Engineer: How does a binder grip a surface that mixes greasy side chains with charged ones, covering the first without stranding the second? The site is on an anti-sigma factor antagonist from Actinomycetes, and the design is a 94-residue minibinder.

Target: MIEALGQEHDGRASGMTLHEEPERSRVVVYGEIDLAVRQEAGPLCQALAQRALPVVIDATDVEFVDSAGMSVLVRIARDAEAGGYSVVLQHAPWMLKELLTITGVDQLLPFAEGESTPQHPTSPPADAAGD

Starting binder: NDKRIAIKIFKIIHKQMKKIFEEIEKSGDEEIKEQAREAYELLTSLLKQLDDAKDEDDLWELVEEIFAAAIKIFFAYLIVKAEKKKKKKKKKKQ

Modelled complex:
Amino acid sequence: MIEALGQEHDGRASGMTLHEEPERSRVVVYGEIDLAVRQEAGPLCQALAQRALPVVIDATDVEFVDSAGMSVLVRIARDAEAGGYSVVLQHAPWMLKELLTITGVDQLLPFAEGESTPQHPTSPPADAAGD
Amino acid sequence: NDKRIAIKIFKIIHKQMKKIFEEIEKSGDEEIKEQAREAYELLTSLLKQLDDAKDEDDLWELVEEIFAAAIKIFFAYLIVKAEKKKKKKKKKKQ
């Protein structure tokens, strides 16, 4: 019924999925990024390094990130720097963006252009301009 | 080797978390300040331990502990921001 956006996530509530595109690696992360996702990090990082292509991490459906999840993101960023390929984060929810910005990790895992917060079902712009 | 890149990343994290910790210290809430101080001191100690990591597993265990401390500081910061927003709403005029 609601198929307009978002891709199927292997039927799992949380996880990471590598999509090998011809000119980049797209990593879809979703759900609660915690200890269970950490087990996927080793094989994922190895595959990314083997391809050595630009990486896009799609965080559209991330609901929560704990210390294990942050460690996975940093590991991906570390490996990209060591391997000489780029990495960007796309569609991260506000809390994750804030955590990455506050910690400075966004210096190694920058946000993709023009993606920040398009999902604001806010009121008309006439009265929202005063932030 | 790989430890150098991790140490570089965590020096960046430590510097940023110091800035956030200093903002939390200006808050009037002693419980929030104490929690943030504990987390910041732990973060500082863990950074020093990075040089002693023996392999990848040790390294990433330290990284997780570093982020656990950083997340505590982050949540303390969010509470401080929420208090400022609450005060702003009280003063807000229509």

Analyst: It begins with its first and third helices against the site. All structures and binding effects here are computed, with no experimental test. Each mutant is compared with the template, the best design so far.

Engineer: Take D to N at position 2, which grazes target R78, and F to Y at 67, which packs against target S67, M70, S71, V74 and V105. My budget covers only improvements. Does this qualify?

Analyst: It doesn't; predicted binding falls sharply, with no reliable pose. Burying a hydroxyl may be costly, though neither substitution is isolated.

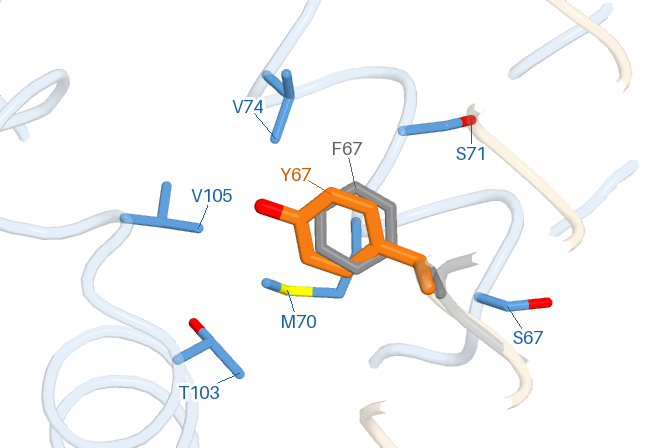
F to Y at position 67 near target M70 and V74, with the old side chain gray, the new orange and target residues blue. These views use one predicted model apiece and draw its polar contacts as dashes; the discussion ignores those that don't recur across predictions.

Engineer: Q to E at position 16, which rests on target I102: up, down or flat?

Analyst: Flat, as modeled. E16 moves to target T103 and binder F10 reaches target V74, without net benefit.

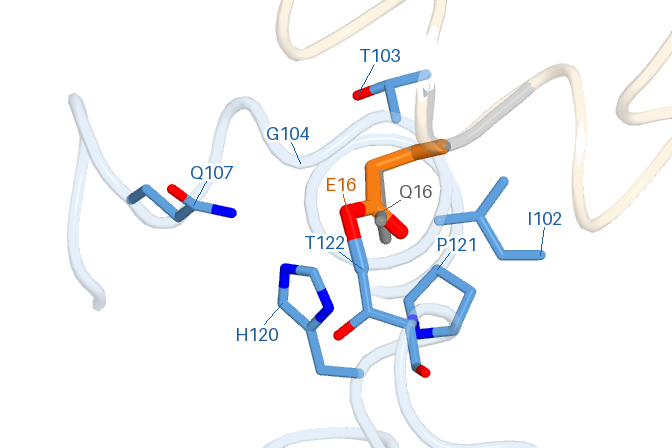
Q to E at position 16 near target I102 and T103, the old binder overlaid on the new pose.

Engineer: Do I to L at position 12 and M to R at 17, which touch target G104 and I102 respectively, make it stick better?

Analyst: No, predicted binding is far worse and the placement uncertain. Altered branching or a charge beside I102 could be responsible.

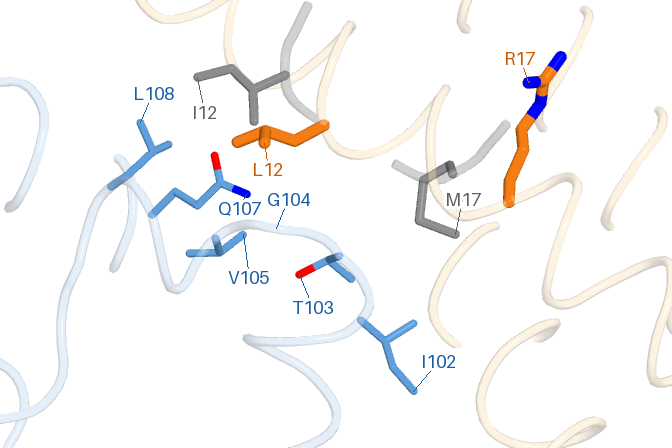
I to L at position 12 and M to R at 17 near target I102 and G104.

Engineer: Do E to L at position 56, salt-bridged to target R78, and A to E at 68, brushing target S67, qualify?

Analyst: They don't; predicted binding drops. L56 has no stable partner, and E68 still only brushes S67. The lost salt bridge is a plausible cause.

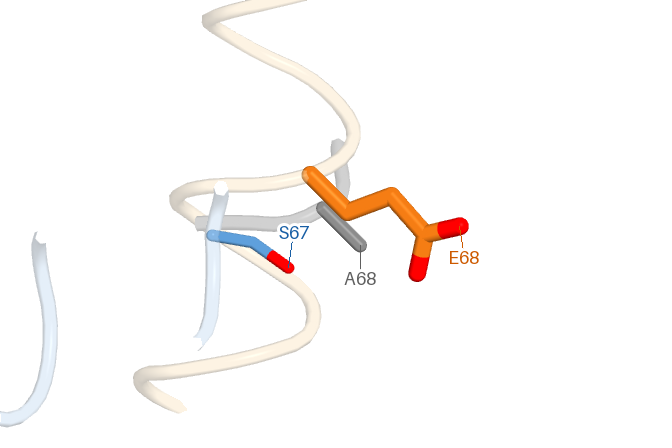
A to E at position 68 beside target S67.

Engineer: E to F at position 64, which bridges to target R38 and touches A68, plus K to R at 81, which has no steady partner. Which way?

Analyst: Flat, by prediction. F64 lies on target S67 and A68. Binder R81 pairs with target E98 and binder E61 takes over R38, perhaps compensating.

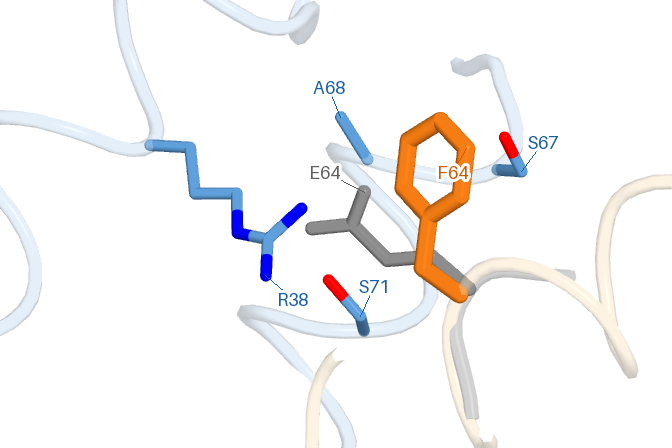
E to F at position 64 near target R38 and A68, the old binder overlaid on the new pose.

Engineer: Consider E to Y at position 56, W to E at 60, F to N at 67 and L to Y at 78. The originals touch, in order, target R78; V74, R75 and R78; the M70 patch; and W94. Any tighter?

Analyst: No, predicted binding is much worse, with no dependable pose. Trading two large aromatics for polar groups probably strips away nonpolar packing.

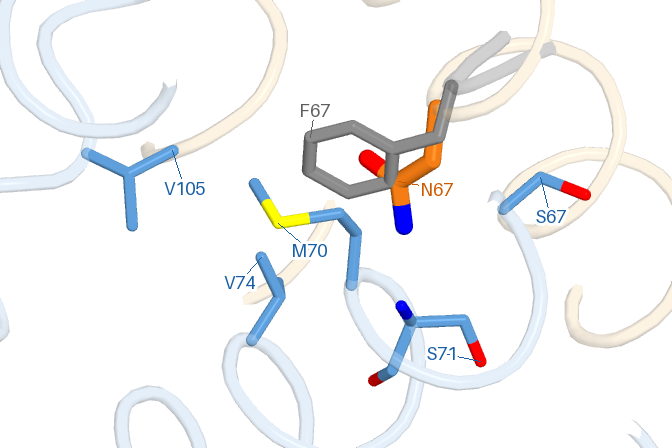
F to N at position 67 near target M70 and V74, the mutant overlaid on the earlier pose.

Engineer: Next are I to Q at position 5, I to N at 13, E to A at 64 and F to E at 74. The originals meet target R78; T103 and V105; R38 and A68; and M95, E98, L99 and I102. Worth the budget?

Analyst: No; predicted binding plunges and no convincing complex emerges. An acid facing target E98 and its greasy neighbors is one suspect among several.

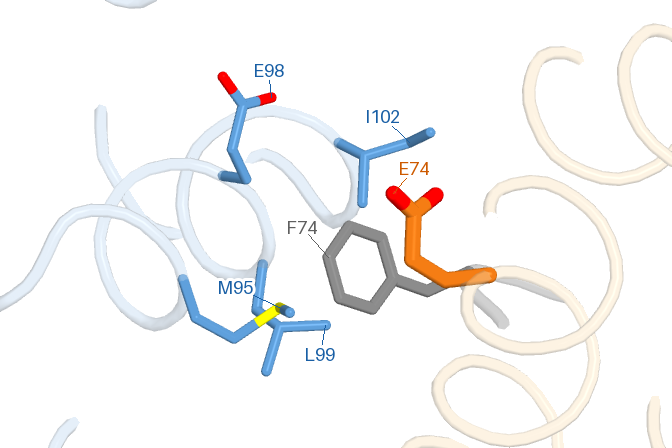
F to E at position 74 near target M95, E98, L99 and I102.

Engineer: D to E at position 2, at the edge of target R78, with F to L at 74, on that same M95 to I102 patch: up, down or flat?

Analyst: Flat in the model. E2 packs on R78, while L74 keeps only I102 and nearby contacts thin out. Leucine seems tolerable in this pairing.

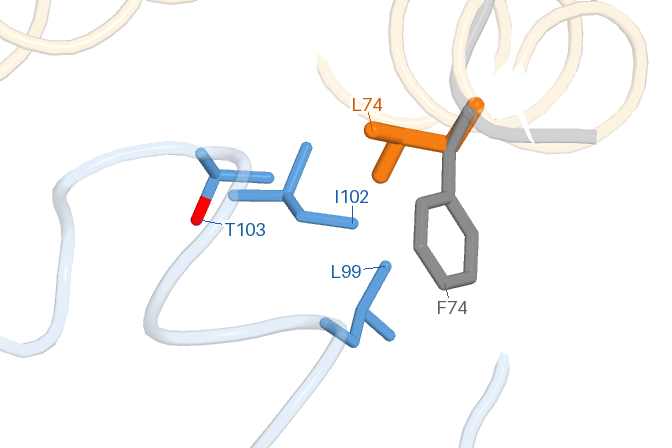
F to L at position 74 near target L99 and I102, the old binder overlaid on the new pose.

Engineer: Does D to I at position 2, by target R78, help together with Q to E at 16, on target I102?

Analyst: Yes, predicted binding improves greatly, and this becomes the template. I2 still only grazes R78 and E16 stays on I102. Binder R4 gains a salt bridge to target E81 and F67 reaches target T103, while binder Y77 leaves I102. E16 alone is flat, which implicates I2 or the combination, though their own contacts don't explain it.

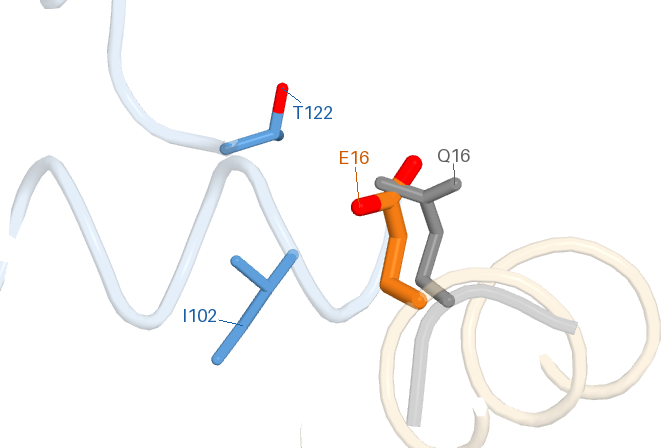
Q to E at position 16 near target I102 and T122, the old binder overlaid on the new pose.

Engineer: Does E to P at position 30, in the second helix with no lasting target contact, qualify?

Analyst: It doesn't; predicted binding is flat. The proline also stays clear of the target.

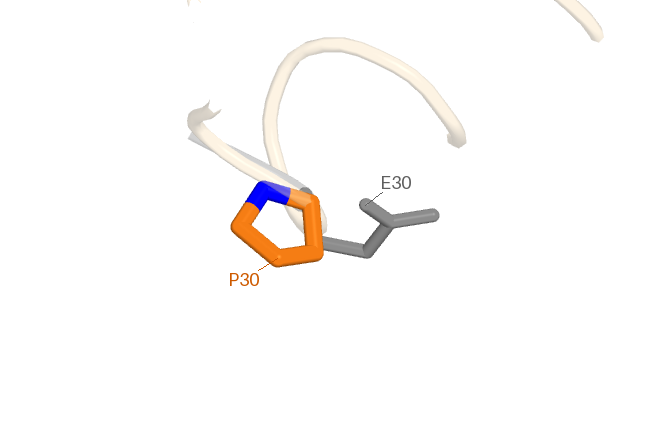
E to P at position 30, with no target residue nearby.

Engineer: I to L at position 12 alone, where it now touches target T103, G104 and Q107. Which direction?

Analyst: Far down, as computed. L12 loses T103, the pose shifts, and binder R4 parts from target E81. Glycine exposes its backbone, so the fit over this loop probably depends closely on side-chain shape.

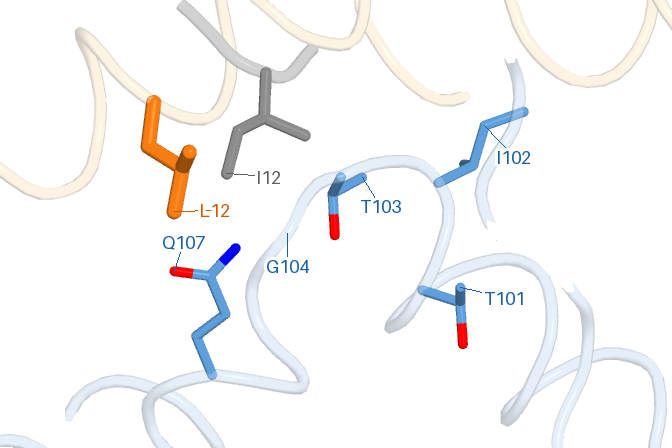
I to L at position 12 near target T103, G104 and Q107.

Engineer: Does E to I at position 64, paired with target R38 and touching S67 and A68, strengthen the grip?

Analyst: No, it is predicted to weaken greatly. I64 packs on target R38, S67 and S71, with a backbone hydrogen bond to S67, but cannot form the salt bridge. That loss probably matters when uncompensated; the F64 mutant has another acid stepping in.

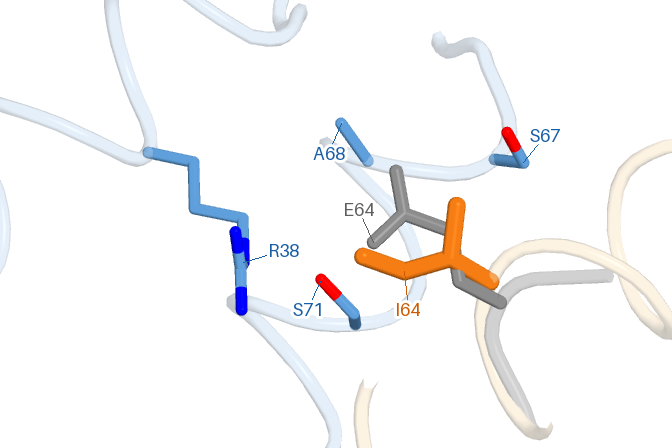
E to I at position 64 near target R38, S67 and S71.

Engineer: Take E to K at position 64, F to S at 67, F to H at 74 and Y to F at 77. The originals meet target R38, the M70 patch, the L99 patch and, faintly, P121. Do they qualify?

Analyst: They don't; predicted binding falls steeply, with no trustworthy pose. Lysine may repel R38, and both phenylalanines give way to more polar residues.

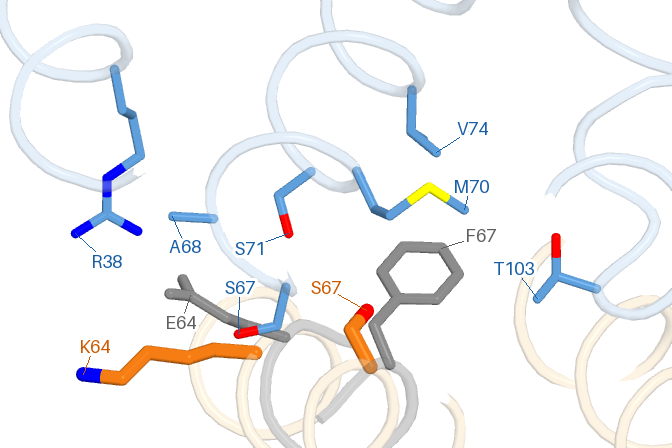
F to S at position 67 and E to K at 64 near target R38 and M70, the mutant overlaid on the earlier pose.

Engineer: E to D at position 16, resting on target I102: up, down or flat?

Analyst: Up, by prediction, giving a new template. D16 keeps I102, packs on target H120 and P121, and hydrogen-bonds to H120 and T122. Binder K19 and I20 also reach P121. The shorter acid apparently helps engage the target's tail.

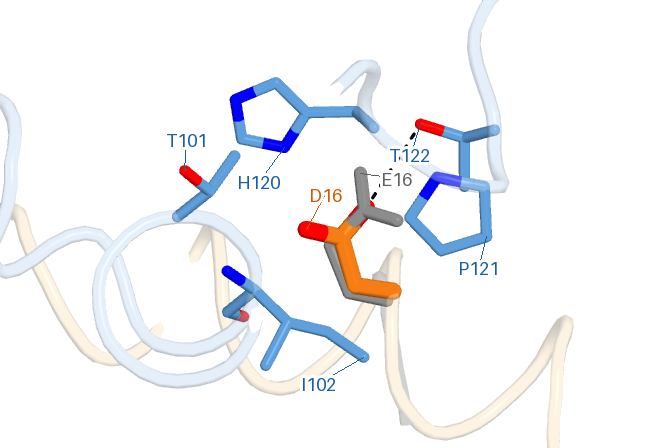
E to D at position 16 near target I102, H120, P121 and T122.

Engineer: Consider I to T at position 2, I to L at 5, I to L at 20 and V to I at 63. The originals graze target R78, touch R78 and L108, touch I102 and P121, and graze S71. Does it hold better?

Analyst: No, predicted binding stays about level. T2 hydrogen-bonds to R78, L5 adds target V74, L20 loses P121, and I63 still grazes S71. Gains and losses may cancel.

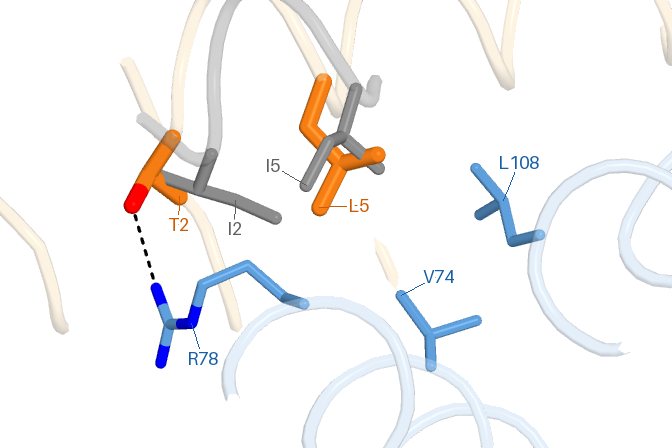
I to L at position 5 and I to T at 2 near target V74, R78 and L108.

Engineer: Then I to T at position 9, E to K at 56, I to L at 71 and F to Q at 75. The originals contact target G104 and L108; R78; D66, S67 and L99; and F64 and M95. Worth funding?

Analyst: No; predicted binding is far lower and the pose unresolved. Reversing the charge beside R78 and thinning the nonpolar surface could both contribute.

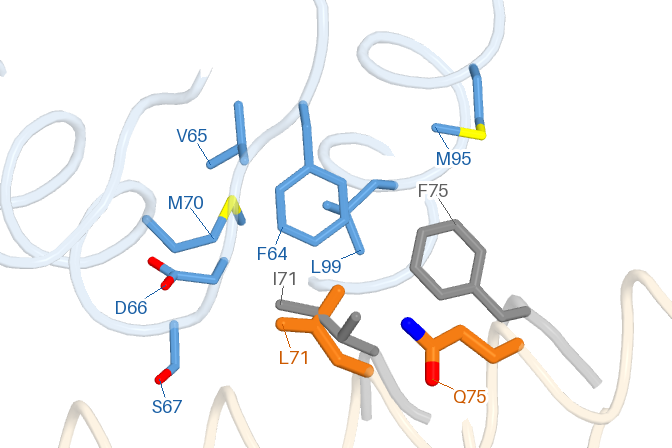
I to L at position 71 and F to Q at 75 near target F64, D66, M95 and L99.

Engineer: I to L at position 9, I to V at 12, D to E at 16 and L to V at 78. The originals touch target G104 and L108; G104 and Q107; I102 and the tail; and M95. Which way?

Analyst: Up, as modeled, and this becomes the template. L9 adds target V74 and V105, and V12 sits on T103 and G104. E16 keeps I102 and its H120 hydrogen bond, but the P121 and T122 contacts go, and V78 only skims M95. Better packing around G104 may outweigh those losses, though no substitution can take sole credit.

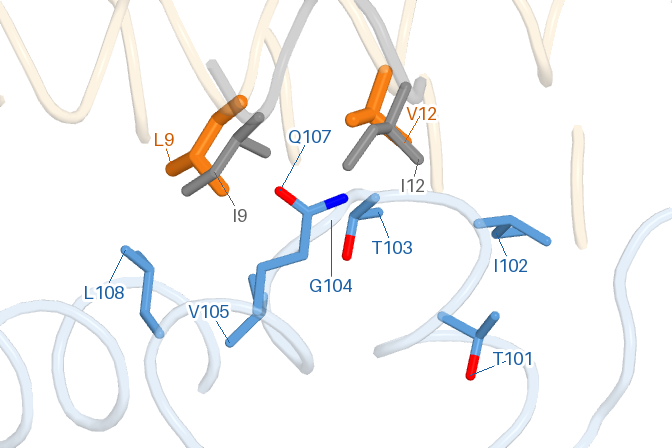
I to V at position 12 and I to L at 9 near target T103, G104, V105 and L108.

Engineer: Do E to D at position 31 and D to K at 52, neither with a steady target partner, improve sticking?

Analyst: No, predicted binding barely moves, presumably because both remain off the interface.

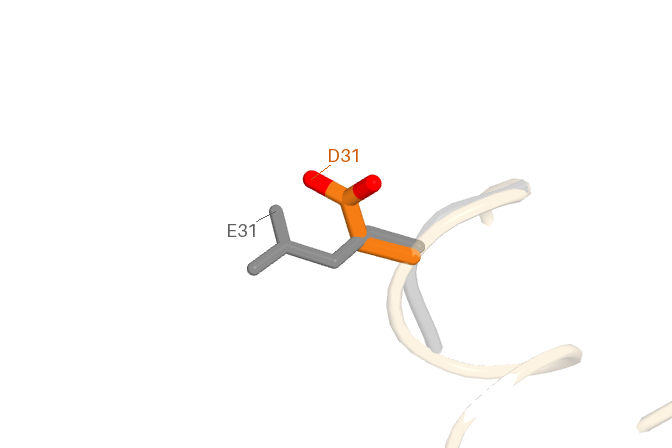
E to D at position 31, with no target residue nearby.

Engineer: Does K to Q at position 8, also without a steady partner, qualify?

Analyst: It doesn't; predicted binding is flat. Q8 hydrogen-bonds to target Q107, but such a bond may merely replace one to water.

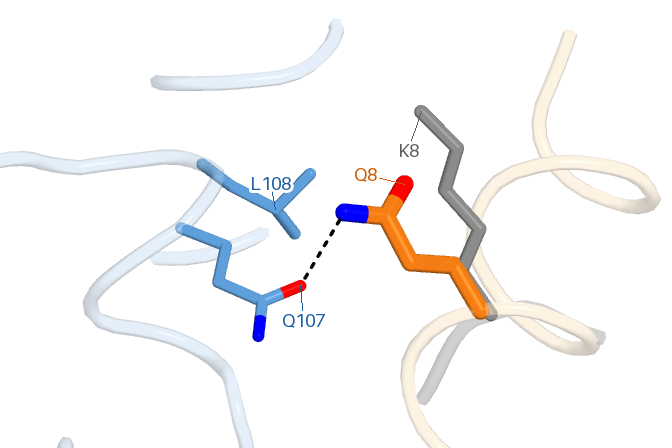
K to Q at position 8 near target Q107 and L108.

Engineer: Which design comes out best?

Analyst: The template carrying I2, L9, V12, E16 and V78. It is predicted to bind far better than the start, with a confidently modeled interface.

Final binder: NIKRIAIKLFKVIHKEMKKIFEEIEKSGDEEIKEQAREAYELLTSLLKQLDDAKDEDDLWELVEEIFAAAIKIFFAYVIVKAEKKKKKKKKKKQ

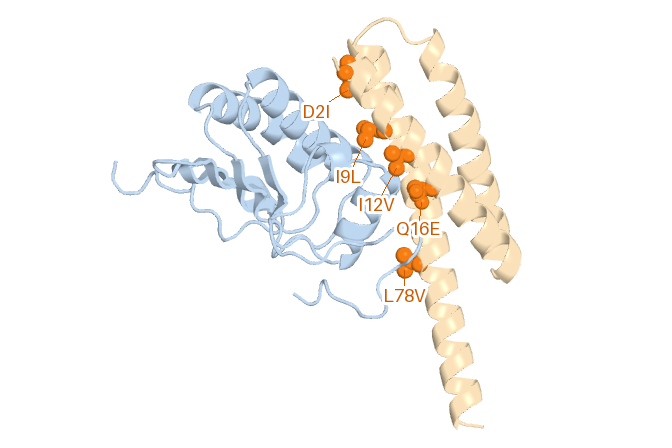
The final complex, target pale blue and binder pale orange, with side chains that differ from the start as orange spheres.

Engineer: So what does this target want?

Analyst: The predictions favor a nonpolar center bordered by matched charges. On the binder's third helix, W60 and F67 cover the target helix around V74, while I71 and F74 meet target L99. On the first, nonpolar residues at 5, 9, 12, 13 and 17 run from target L108 back to I102, with isoleucine or valine preferred at 12 and an acid at 16 reaching target H120. Binder acids at 56 and 64 face target R78 and R38, and binder R4 and K81 face target E81 and E98.

The predictions argue against leucine at 12 and against dropping the R38 salt bridge without a replacement. Polar residues at 60, 67 or 74 and lysines facing the target's arginines also look unfavorable, though that evidence comes only from combined substitutions.